User: My target is the glucose-specific IIA component of the PTS system from Bacillales: MLKKLFGKAKKEPVQMPAADGKDILTAYANGEVVSLSEVPDPTFSEKMMGDGIAIKPDEGAIYAPVHAEVIQMSDSMKHAVGLKTVNGVEILIHIGLETVAMKGEGFKQLVKEGENVAKGEKLIEFDLDLVNEKAESTITPLVITNADDSVSSMEKHEGQQGVSGETVILEITAK

My starting binder is a nanobody, numbered sequentially along the chain, as is the target: EVQLVESGGGVVQPGGSLRLSCVASRIEKGIDSIAWYRQTPGNQRDWLATINSSDKKKYADSVKGRFTVSRDNAKNTVYLQMNSLRPEDTALYYCRDDIRDYWGQGTLVTVSS

Where does it sit?

Model: It covers a hydrophobic patch including target Met48, Met49, Ile71, Met77 and Leu92, bordered by polar groups such as the target's Thr145 backbone and Asp148. All structures and shifts in binding here are computed, and none is confirmed by measurement.

User: Round one puts phenylalanine in place of Lys56, tryptophan in place of Ile99 and phenylalanine in place of Asp101. The lysine forms a salt bridge with target Asp148, and the aspartate touches target Val100. The isoleucine lies against target Met49, Met77 and Leu92, its backbone hydrogen-bonded to His79. Is this a stronger binder or a weaker one?

Model: A weaker one, by prediction, so the starting design remains the parent sequence. No reliable pose emerges. Tryptophan may be too bulky for the isoleucine's niche, but the changes cannot be separated.

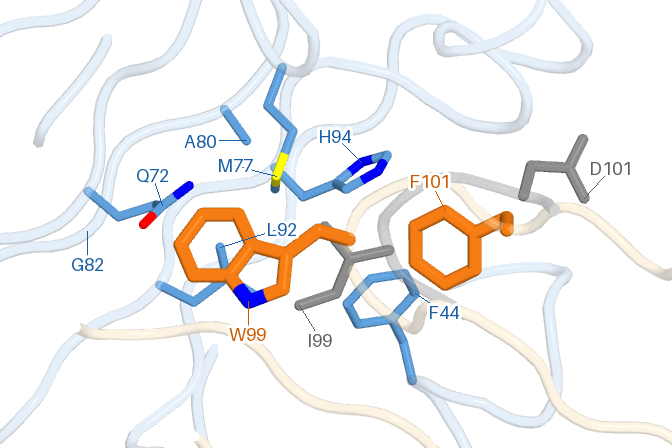
Tryptophan in place of Ile99 and phenylalanine in place of Asp101 near target Met77 and Leu92, with old side chains gray, new ones orange and target residues blue. Only one of the repeated predictions is pictured each time, with dashes for its possible hydrogen bonds; the discussion ignores those that don't recur across predictions.

User: Round two tries leucine in place of Arg100, which rests on target Met77, and glutamate in place of Asp101, which touches target Val100. What happens to the bound state?

Model: It is predicted to be stabilised, and both changes carry forward. Leucine keeps the methionine contact. Glutamate reaches target His94 and hydrogen-bonds to the target backbone from Glu98 to Val100, despite nearby negative charges. Binder Arg96 also gains a salt bridge with target Glu98. Glutamate's longer reach and leucine's hydrophobic match could each contribute.

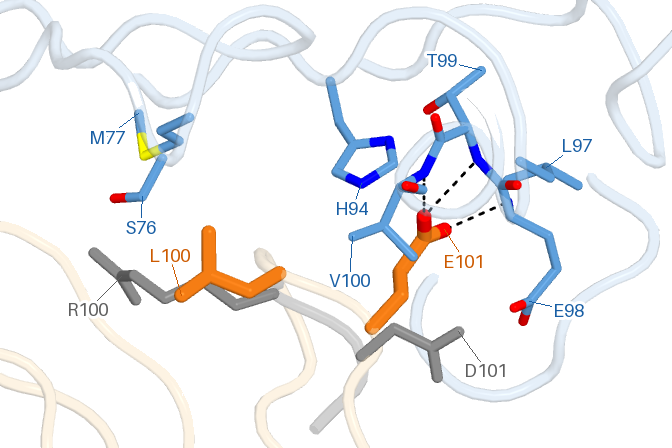
Leucine in place of Arg100 and glutamate in place of Asp101, with target Met77, His94, Glu98 and Val100.

User: Round three has leucine in place of Ile31, arginine in place of Lys58 and leucine in place of Asp98. On the target, the isoleucine contacts Ile71, Gln72 and Thr145, the lysine Lys47 and Met48, and the aspartate Thr43 and Met49. Is binding preserved?

Model: No, predicted binding is reduced, and the parent sequence stays. Binder Leu98 keeps the aspartate's partners, but Leu31 has no steady contact and Arg58 leaves target Met48. The salt bridge to target Glu98 also goes. These losses may add up, though no single change can be blamed.

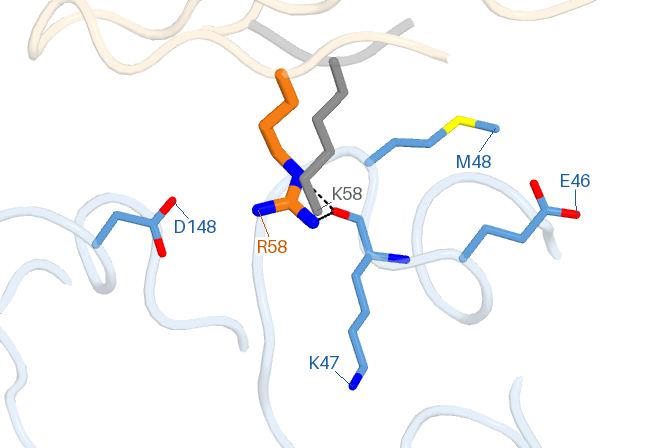
Arginine in place of Lys58, with target Lys47, Met48 and Asp148.

User: Round four combines valine in place of Ser33, serine in place of Asn52 and, again, arginine in place of Lys58. The old residues contact target Met49, the Thr145 backbone, and Lys47 and Met48, respectively. Is the binder improved?

Model: It appears not; predicted binding worsens greatly, and the changes are dropped. Without a dependable pose, contacts cannot explain why.

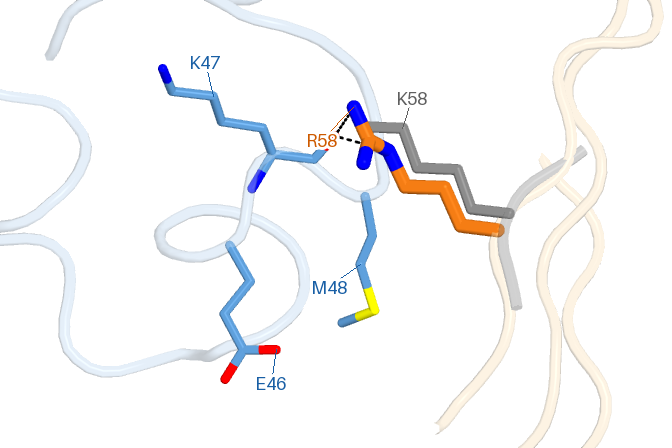
Arginine in place of Lys58, with target Glu46, Lys47 and Met48.

User: Round five isolates leucine in place of Ile31, which touches target Ile71 and Thr145 and bonds through its backbone to Gln72. Stronger or weaker than the parent sequence?

Model: Neither; it is predicted to bind about equally and is not kept. Leucine retains target Ile71 and Gln72 while trading Thr145 for Glu90 and Leu92, apparently an even exchange.

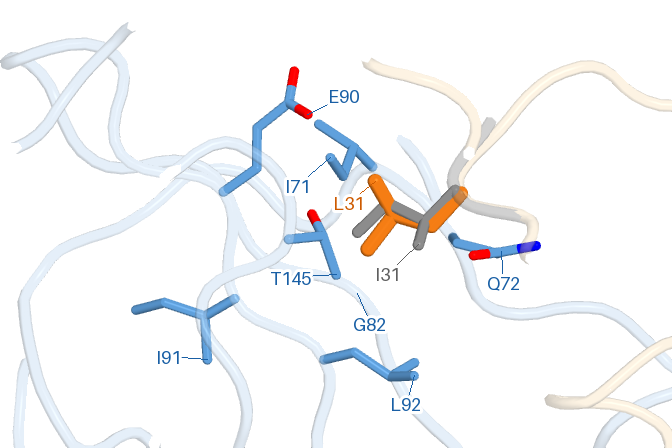
Leucine in place of Ile31, with target Ile71, Gln72, Glu90 and Leu92.

User: Round six puts arginine in place of Gly30, leucine in place of Ser53 and serine in place of Lys56. The glycine grazes target Gln72, the old serine has no steady partner, and the lysine pairs with target Asp148. How does the bound state respond?

Model: It is stabilised in the prediction, and all three are kept. The pose shifts: arginine forms a salt bridge with target Glu113, leucine covers target Ile71 and Gln72, and serine meets target Asn146 and hydrogen-bonds to Asp149. Binder Ser54 gains a hydrogen bond to target Glu90, while binder Ile31 disengages. Together, the new contacts probably outweigh those lost.

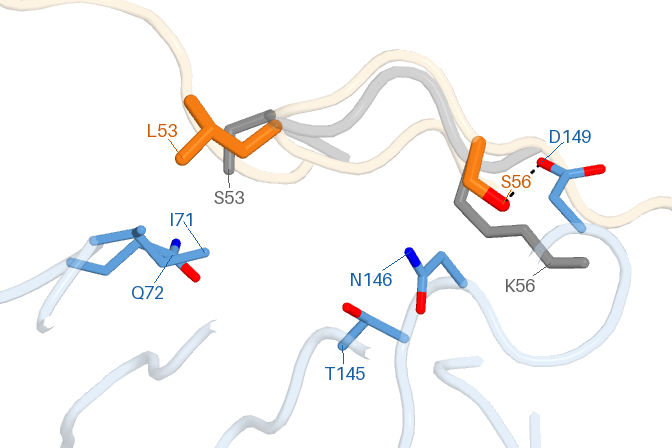
Serine in place of Lys56 and leucine in place of Ser53 near target Ile71, Gln72, Asn146 and Asp149, with the old binder laid onto the new pose.

User: Round seven tries valine in place of Ser33, which only brushes target Met49. Does binding hold?

Model: No, it is predicted to fall, so serine stays. Valine makes fuller contact with the methionine, while binder Lys58 loses its packing against target Lys47. The contacts offer no clear explanation; a branched side chain may fit this spot poorly.

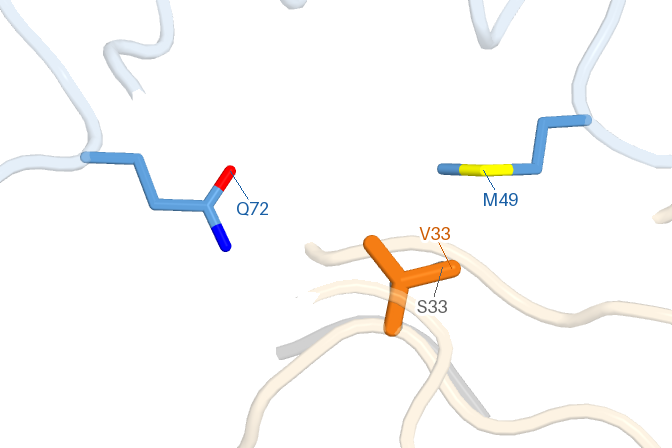
Valine in place of Ser33, with target Met49 and Gln72.

User: Round eight brings proline in place of Thr50, lysine in place of Arg96 and isoleucine in place of Leu100. On the target, the threonine hydrogen-bonds to the Met48 backbone, the arginine skims Thr43 and the leucine rests on Met77. Is that an improvement?

Model: Apparently not; computed binding is far worse, and none is kept. No trustworthy pose results. Proline cannot donate threonine's hydrogen bond and may distort the backbone, but its effect is not isolated.

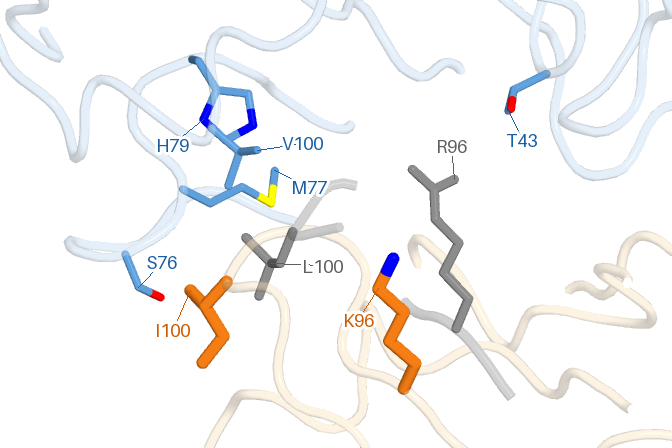
Isoleucine in place of Leu100 and lysine in place of Arg96, with target Thr43 and Met77.

User: Round nine has valine in place of Ile99, isoleucine in place of Leu100 and tyrosine in place of Glu101. The first old residue contacts target Met77, His79 and Leu92, the second Met77 and the third Val100. A stronger binder or a weaker one?

Model: A much weaker one, by prediction, so the parent sequence stands. Valine keeps only target Met77, isoleucine moves to target Val100, and tyrosine contacts target Asp41, Glu98 and Val100. Poorer filling of the hydrophobic patch is a plausible cause.

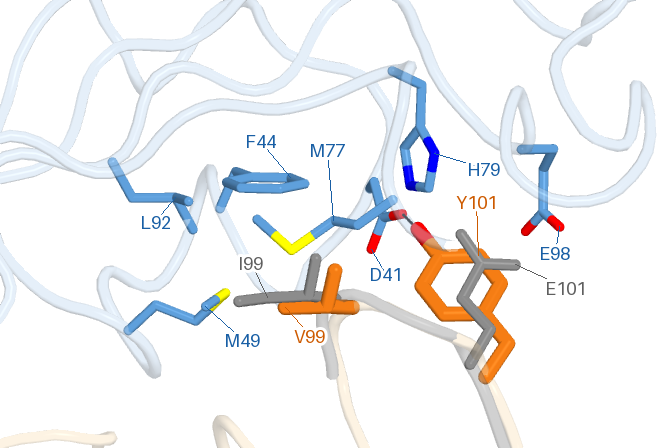
Valine in place of Ile99 and tyrosine in place of Glu101, with target Asp41, Met77, Leu92 and Glu98.

User: Round ten revisits leucine in place of Ile31, which now has no steady target contact. What is the impact on the bound state?

Model: It is modelled as stabilised, and leucine joins the parent sequence. Leucine has no steady partner either, so contacts do not explain the gain. The same change is neutral in round five, suggesting that its surroundings matter.

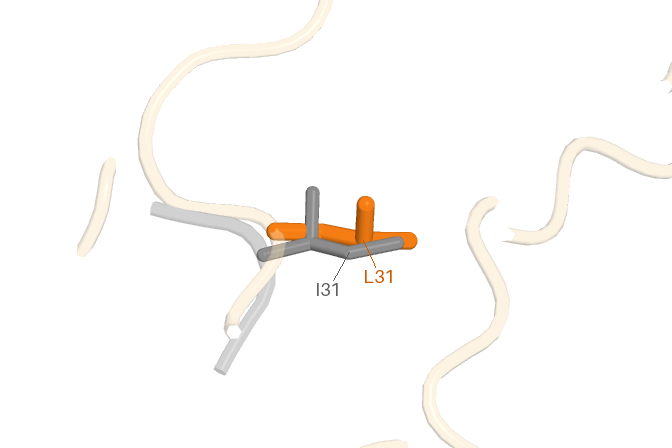
Leucine in place of Ile31, with no target residue close enough to draw.

User: Round eleven isolates leucine in place of Asp98, which lies against target Thr43 and Met49. Is binding preserved?

Model: Preserved and improved, the prediction says, so it carries forward. The partners are unchanged, but leucine probably suits their nonpolar surfaces and avoids the cost of stripping water from a charge. Round three's setback may therefore reflect the accompanying changes or the earlier pose.

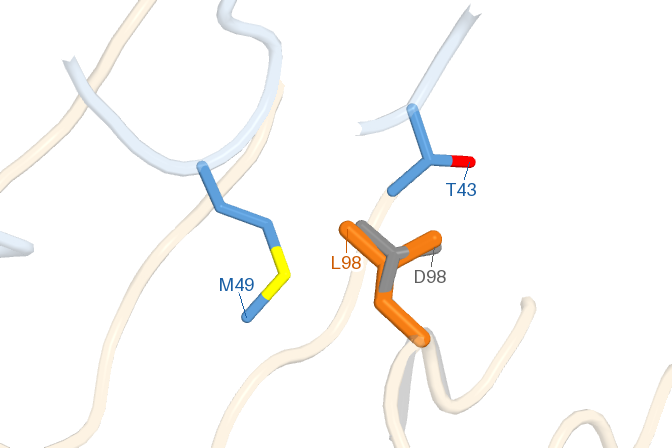
Leucine in place of Asp98, with target Thr43 and Met49.

User: Round twelve tries serine in place of Asn52, which sits against target Thr145 and hydrogen-bonds to its backbone and that of target Met49. Does this improve the binder?

Model: It appears not; predicted binding worsens, and asparagine stays. Serine only grazes target Thr145 and is probably too short to make those bonds.

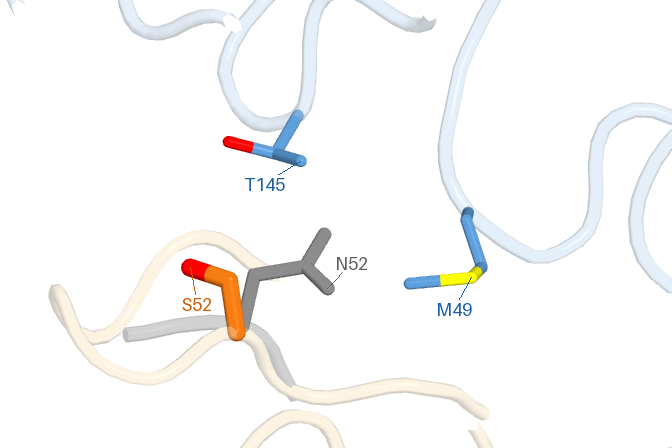
Serine in place of Asn52, with target Met49 and Thr145.

User: Round thirteen puts phenylalanine in place of Asn52, which has those same two backbone bonds. Stronger or weaker?

Model: Weaker, as computed, so it is dropped. The ring reaches target Met49 and Thr145 but cannot hydrogen-bond, and binder Ile99 loses contact with target Met49. This position seems to need both reach and polarity.

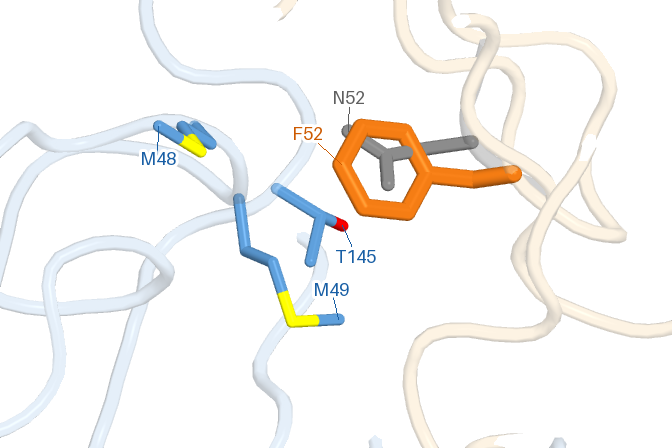
Phenylalanine in place of Asn52, with target Met48, Met49 and Thr145.

User: Round fourteen has threonine in place of Asp32, glycine in place of Asp55 and glycine in place of Lys57. The first aspartate hydrogen-bonds to target Gln72, the second has no steady partner, and the lysine skims target Asp148 and Asp149. How does the bound state fare?

Model: It is predicted to be stabilised, and all three are kept. The new residues hardly touch the target, but binder Asn52 swaps its backbone partners for hydrogen bonds to target Glu90 and Thr145, and binder Leu100 reaches target Ser76. The glycines may let CDR2 settle, or shedding aspartates may help near an acidic surface; the credit cannot be assigned.

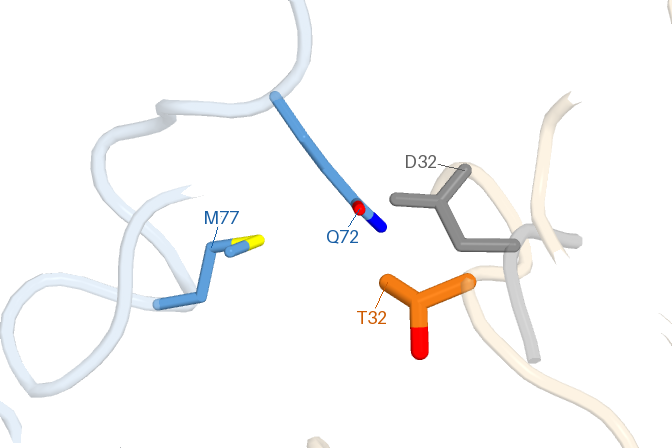
Threonine in place of Asp32, with target Gln72 and Met77.

User: Round fifteen tries serine in place of Lys58, which touches target Lys47 and Gly50 and forms a salt bridge with Asp148. Is binding preserved?

Model: Yes, essentially, in the prediction, though the parent sequence keeps lysine. Serine just brushes target Met48 and Asp148, while binder Tyr37 gains contact with that methionine. The salt bridge may be worth little, or the new contact may compensate.

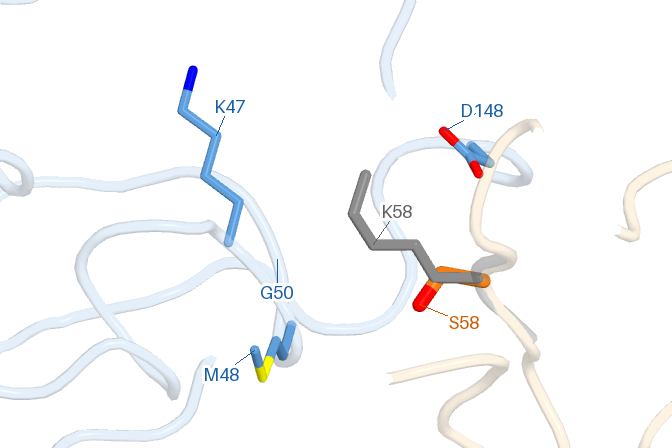
Serine in place of Lys58, with target Lys47, Met48, Gly50 and Asp148.

User: Round sixteen puts glutamate in place of Ser56 and leucine in place of Gly57. The serine touches target Asn146 and hydrogen-bonds to Asp149; the glycine grazes target Asp148 and Asp149. Is the binder improved?

Model: Seemingly not; modelled binding worsens, and neither is kept. Glutamate bonds to the target backbone from Ala147 to Asp149 but sits close to both aspartates, while leucine adds little. Binder Arg30 loses its salt bridge, and binder Asn52 its bonds to target Glu90 and Thr145. Charge repulsion is plausible, though losing glycine's flexibility could also matter.

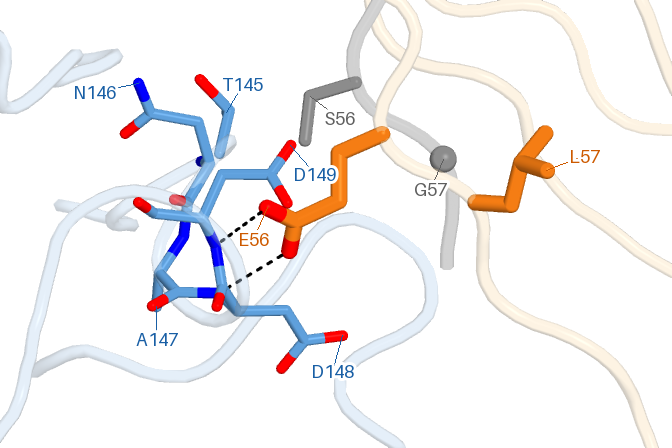
Glutamate in place of Ser56 and leucine in place of Gly57, with target Asn146, Asp148 and Asp149.

User: Round seventeen tries tyrosine in place of Ser56, still in contact with target Asn146 and Asp149. Stronger or weaker?

Model: Neither; predicted binding is about the same, and serine stays. Tyrosine lies against target Glu90, Asn146 and Asp149, perhaps making up in surface contact for the lost hydrogen bond.

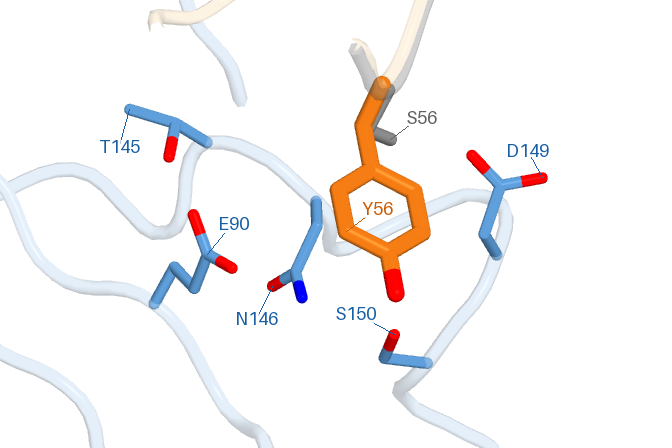
Tyrosine in place of Ser56, with target Glu90, Asn146 and Asp149.

User: Which design is best overall?

Model: The one carrying the changes from rounds two, six, ten, eleven and fourteen. It has a confidently modelled interface and is predicted to bind far better than the start: EVQLVESGGGVVQPGGSLRLSCVASRIEKRLTSIAWYRQTPGNQRDWLATINLSGSGKYADSVKGRFTVSRDNAKNTVYLQMNSLRPEDTALYYCRDLILEYWGQGTLVTVSS

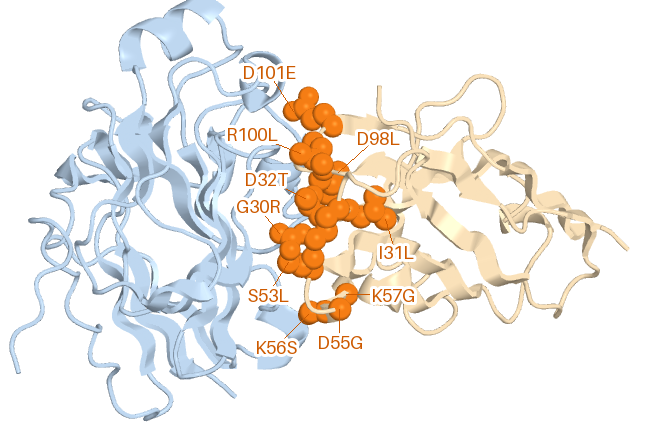
The final complex, with the target pale blue, the binder pale orange and side chains that differ from the start as orange spheres.

User: What does this target want from a binder?

Model: The predictions favor an aliphatic stretch in CDR3: binder Leu98 on target Thr43 and Met49, binder Ile99 on target Met77 and Leu92, and binder Leu100 on target Ser76 and Met77, followed by a glutamate beside target Val100.

In CDR2 they favor neutral hydrogen-bonding side chains, with binder Thr50, Asn52 and Ser54 engaging the target's Met48 backbone, Thr145 and Glu90. Around these, binder Trp47 covers target Met48, binder Leu53 meets target Gln72, and binder Arg30 pairs with target Glu113, though none of the three is tested alone. Binder position 56 accepts serine or tyrosine, and position 58 lysine or serine.

The predictions argue against valine at binder position 33 and serine or phenylalanine at 52. Less certainly, since the changes come in groups, they also disfavor proline at 50, arginine at 58, a larger or smaller residue at 99, and a negative charge at 56 beside the target's aspartates.